Mutating a minibinder against bacterial dihydroorotate dehydrogenase

The target is bacterial dihydroorotate dehydrogenase: MSAGLARDVFGVRFQNPVLLAAGTAGYGREVAEVIDLESLGGIVTKAVSVEPRAGNAAPRVSETWGGMLNSVGLANPGLDAVRREHLPWLRAHVTRARVLVNVVGKTRDDFVAVVQALDGEAGIAAFELNVSCPNVEKGGAEFGADDAVLRELVARSRAATDRPLVVKLSPTLADPARTATVAAEAGADAFTCVNTLPALVLNGSGAPRLGAGAGGLSGPPLLPVGVRMTAVVARATGKPVIGAGGIRSGADARQYLQAGALLVAIGTAALADPRAPERIVRELAA

The starting binder is: MKFSDEEKMVYMMAIMTSDTEEELEEDLNAIFKYRGTSKKRAKKLLKYLKKLFKIYKKIVNKK

All structures and binding effects here are a model's predictions, presumably sensible estimates but not measurements.

1. E6T, K8R, A30N and I59V together are predicted to strengthen binding. On binder helix 2, N30 keeps alanine's contact with target P59 and adds hydrogen bonds to the target backbone at V61 and R209, which a methyl group cannot make. On helix 1, R8 adds a backbone hydrogen bond at target A272, and T6 sits more snugly against target E63. V59, on helix 3, settles onto target E33. The credit cannot be divided, and all four mutations enter the baseline.

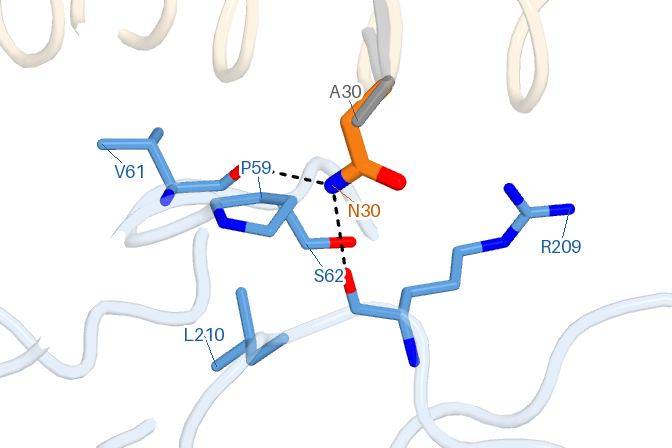
A30N is shown with the old side chain in gray, the new one in orange, and target residues including P59, V61 and R209 in blue. In every panel, a dashed line is a polar contact in that particular model; the text counts only contacts that most of the models share.

2. K33W with R35N is predicted to weaken binding. Both lie on helix 2. Tryptophan covers target N203 and R209, where lysine only brushed R209, but N35 replaces a salt bridge to target E63 with a hydrogen bond. Losing the charge pair may outweigh the extra packing, and the baseline stays.

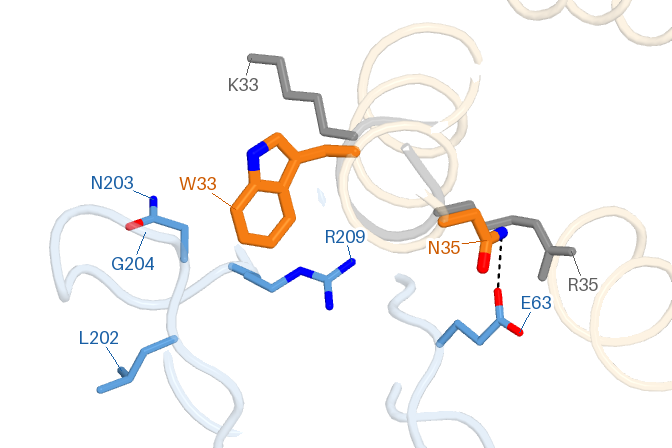
K33W and R35N are shown with target E63, N203 and R209.

3. Pairing R35N with K63E also weakens predicted binding. The binder's last residue only grazes target R29 in either form, while the salt bridge to target E63 is again lost, as are binder D27's contacts with target V61. R35N is the common suspect in these two rejected mutants, though it is not isolated.

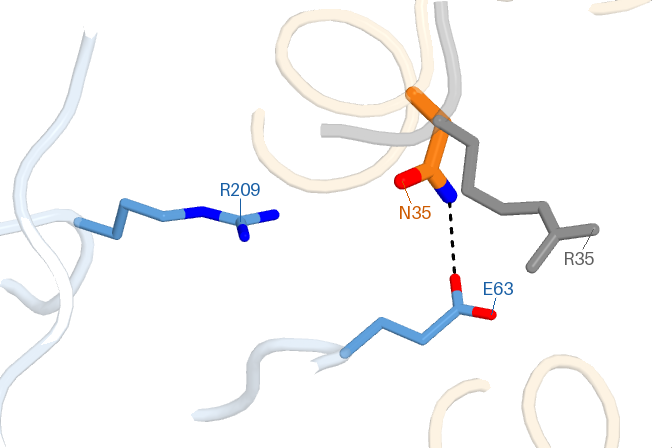
R35N appears beside target E63 and R209.

4. The mutant R8W, V10Y, T17M, Y56R is predicted to weaken binding sharply and is dropped. The model cannot place it reliably, so there are no new contacts to interpret. Binder V10 had nestled against target V61, E63 and M68, and tyrosine may be too large there, but that is a guess.

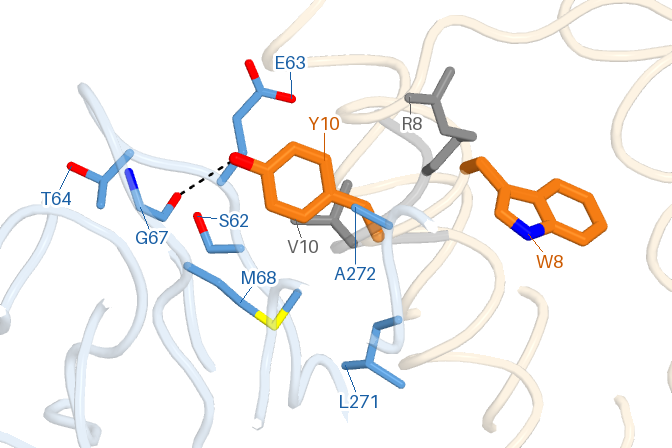
V10Y and R8W are drawn near target E63, M68, L271 and A272.

5. With R8Y and Y34F, binding is predicted to weaken, so neither is kept. Y8 still touches target A272 but lacks arginine's backbone hydrogen bond. On helix 2, F34 sheds a hydroxyl, retains target E63 and R209, and adds T64. These modest contact changes do not clearly explain the loss.

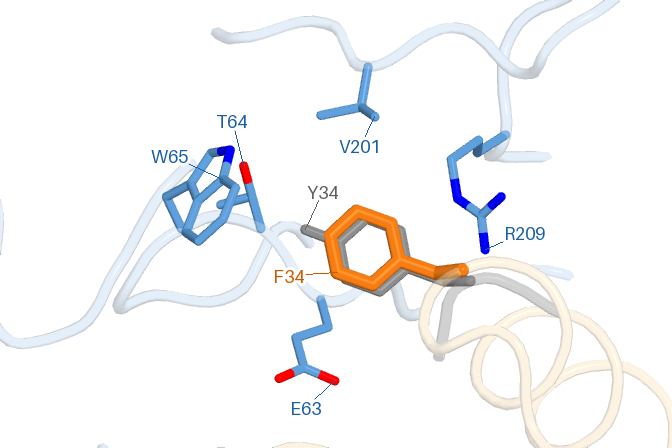
Y34F is shown with target E63, T64 and R209.

6. R8L plus D27V is predicted to weaken binding greatly, and the baseline stands. D27, on helix 2, hydrogen bonds to the target backbone at R60 and V61, whereas valine only rests against target P59. L8 also gives up the hydrogen bond to target A272. A wholly nonpolar group at position 27 plausibly suits the nearby polar backbone poorly.

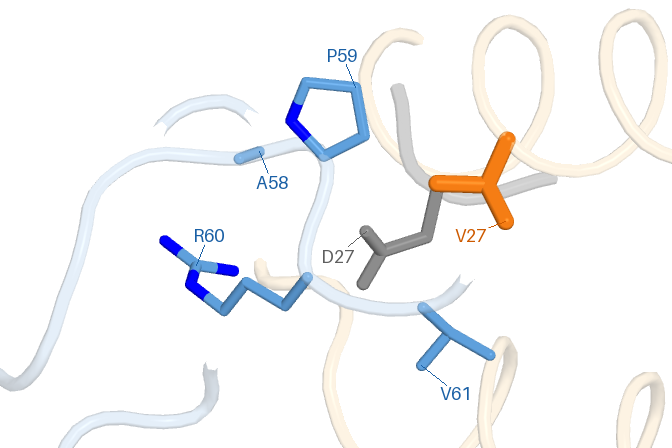
D27V is drawn beside target A58 through V61.

7. N30F and Y56N bring a large predicted weakening and are discarded. F30 keeps target P59, but its ring cannot reproduce asparagine's hydrogen bonds. On helix 3, N56 trades packing against target E30 for a bond to its backbone. Binder T17 and D27 also lose hydrogen bonds to target R60 and V61, respectively, suggesting a wider disturbance of the fit.

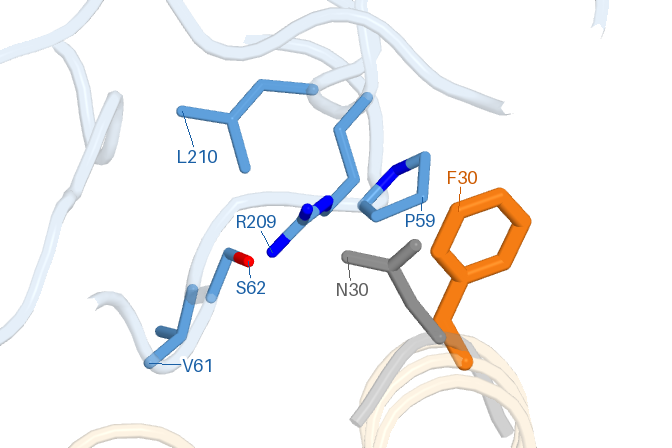
N30F appears with target P59, V61 and R209.

8. R8S with E23H leaves predicted binding essentially unchanged, and the baseline is retained. S8 touches target A272 without a hydrogen bond, and H23, on helix 2, loses the salt bridge to target R60. Binder D19 pairs with that arginine instead, which may compensate. Neither original side chain looks indispensable.

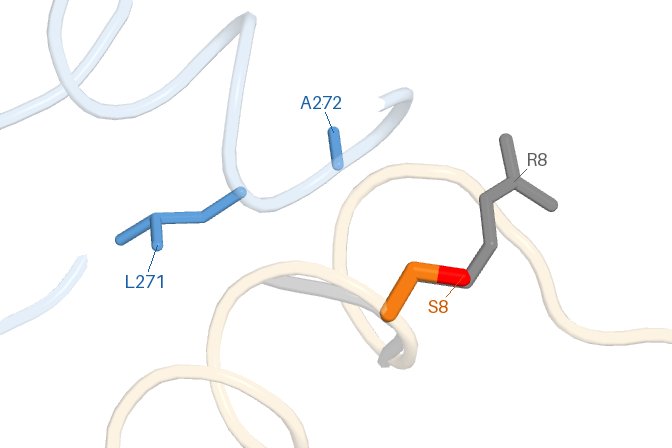
R8S is shown next to target L271 and A272.

9. Combining M9G, V10L, E23D and D27N is predicted to weaken binding. Glycine removes the helix 1 side chain that lay across target G67, M68 and T268, and it generally destabilizes helices. L10 and N27 both lose target V61, although D23 preserves the salt bridge to target R60. Thinner packing is a plausible cause, and the mutant is set aside.

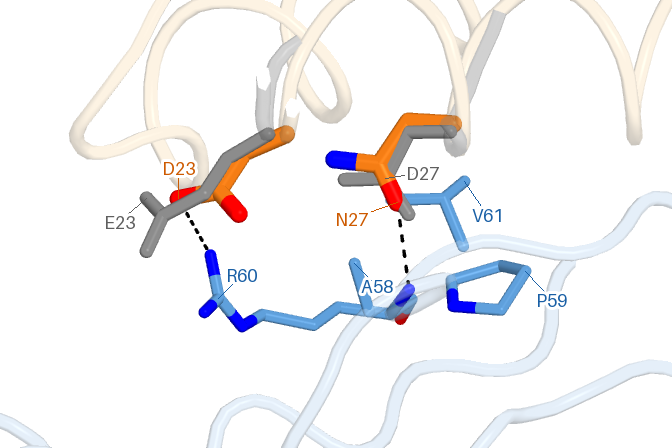
D27N and E23D are drawn with target A58 through V61.

10. D27T and V59I make little difference to predicted binding and are not adopted. T27 stays against target P59 and V61 without aspartate's backbone hydrogen bonds, while I59 leaves target E33 and skims E30. Those bonds are apparently dispensable here, perhaps because threonine is small and still polar, or because binder D19 again pairs with target R60.

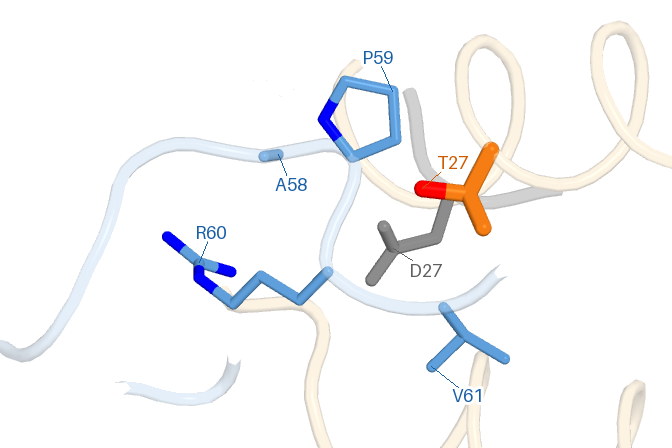
D27T appears beside target P59, R60 and V61.

11. M9W with D27L is predicted to weaken binding severely, leaving the baseline in place. No dependable bound structure emerges, so contacts cannot explain it. A rigid ring replacing flexible methionine, or a greasy side chain facing the target backbone, could be responsible.

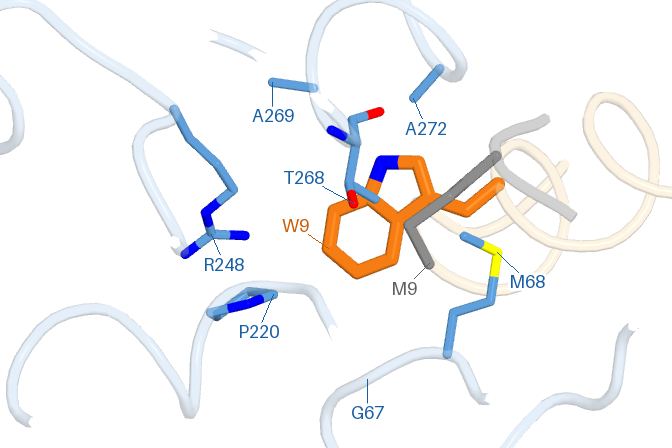
M9W is shown among target G67, M68, T268 and A272.

12. For D5P, V10T, M12A and D27I, the prediction is much weaker binding, and none is kept. I27 retains target P59 and V61, but both it and binder N30 now lack hydrogen bonds to the target backbone. T10 loses target V61 and M68, while contacts at binder positions 5 and 12 are unchanged. This fits a dislike of purely hydrophobic residues at 27, though other mutations may contribute.

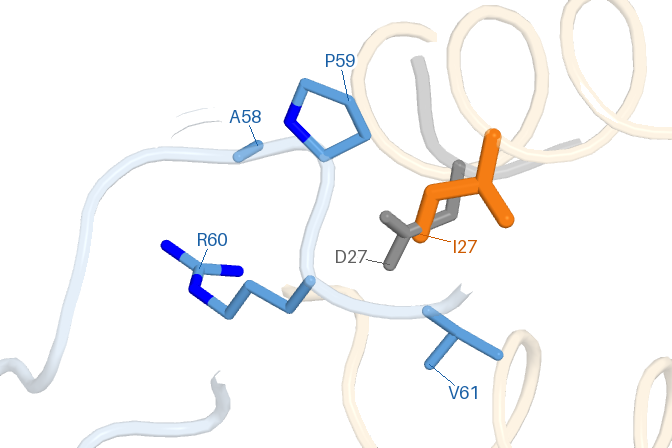
D27I is drawn with target P59, R60 and V61.

13. M9L, M13L, D27L and Y56L together are predicted to weaken binding drastically, so the baseline holds. The binder's placement is too uncertain to read contacts from. M13, on helix 1, had reached target V61, M68, N70 and L271. Branched leucine may fit worse than methionine, but D27L is an equally reasonable suspect.

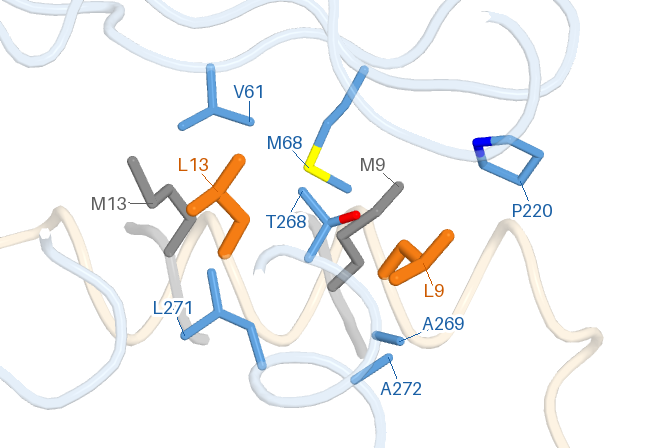
M13L and M9L appear near target V61, M68, T268 and L271.

14. E26I with I31L is predicted to strengthen binding. On helix 2, I26 extends glutamate's contact with target A58 to include P59, a nonpolar patch suited to an aliphatic side chain. L31 lies against target V61, S62 and E63, where isoleucine hardly reached. Closer packing probably explains the gain, and both join the baseline.

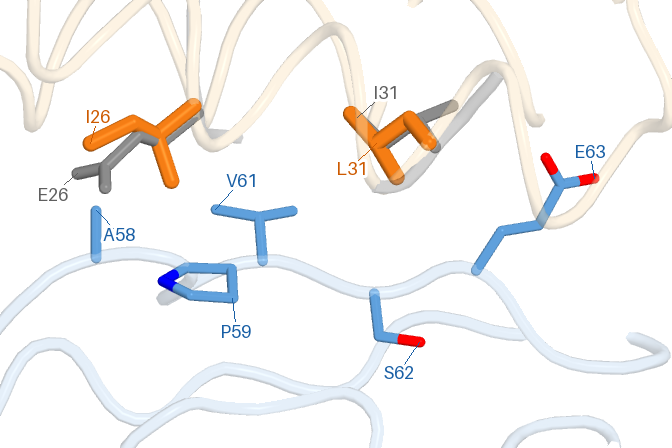
I31L and E26I are shown with target A58, P59, V61, S62 and E63.

15. Adding D5W and M12Q is predicted to strengthen binding further. Near the start of helix 1, aspartate only grazed target A272, whereas tryptophan spreads its broad ring over target P220, R248, T268, A269 and A272. Q12 keeps methionine's contact with target L271. The new packing is a plausible explanation, but the mutations are not tested separately, and both enter the baseline.

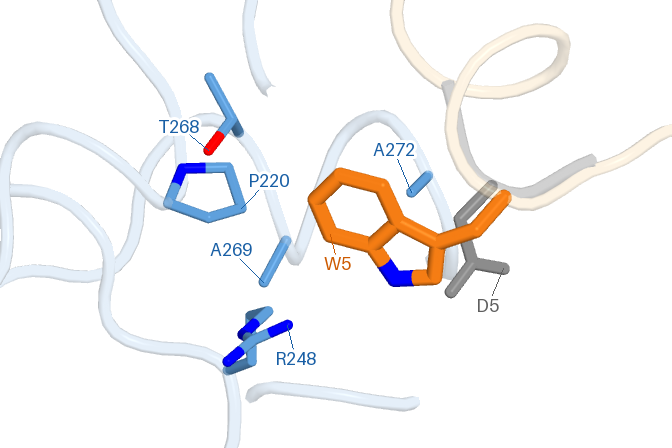
D5W is drawn among target P220, R248, T268, A269 and A272.

16. D27E, L31F, K33D and Y34F are predicted to weaken binding and are not carried forward. E27 and D33 gain salt bridges to target R60 and R209, respectively, and F34 keeps its neighbors. However, F31 loses target V61 and S62, binder V10 loses target M68, and binder N30 loses its bond to the target V61 backbone. Charge pairs must compete with water, and these may not repay the poorer fit.

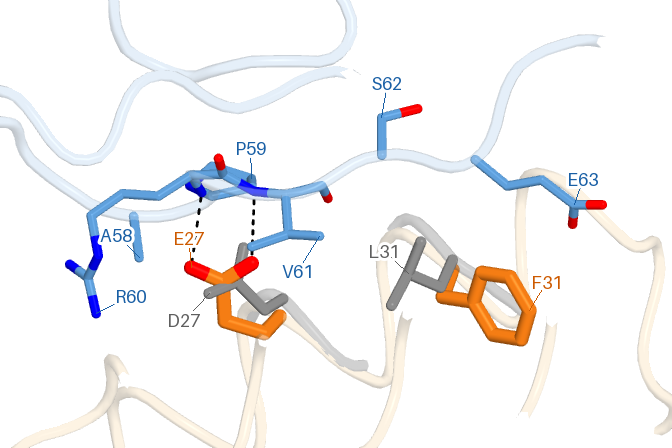
D27E and L31F appear beside target A58 through E63.

The best design is mutant 15, which carries D5W, E6T, K8R, M12Q, E26I, A30N, I31L and I59V and is predicted to bind far more strongly than the start: MKFSWTERMVYQMAIMTSDTEEELEIDLNNLFKYRGTSKKRAKKLLKYLKKLFKIYKKVVNKK

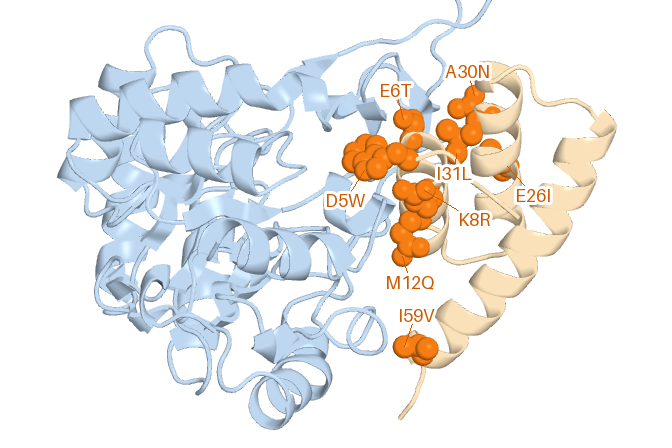
The final complex shows the target in pale blue and the binder in pale orange, with side chains that differ from the start as orange spheres.

On binder helix 1, the predictions favor a large aromatic at 5 for the target patch around P220 and A269, flexible methionines at 9 and 13 around target M68, and a compact valine at 10. Position 12 accommodates polar glutamine. Helix 3 adds contacts with target E30 and E33, with less evidence about its preferences.

Along target A58 to E63, they favor a helix 2 with aliphatic residues at 26 and 31, a small polar residue at 27 (aspartate, with threonine tolerated), asparagine at 30 to bond with the backbone, and arginine at 35 to pair with target E63. They disfavor purely hydrophobic residues at 27, phenylalanine at 30 or 31, glycine or tryptophan at 9, and salt bridges gained at the expense of packing. Every mutant combines several changes, so each of these preferences remains an inference.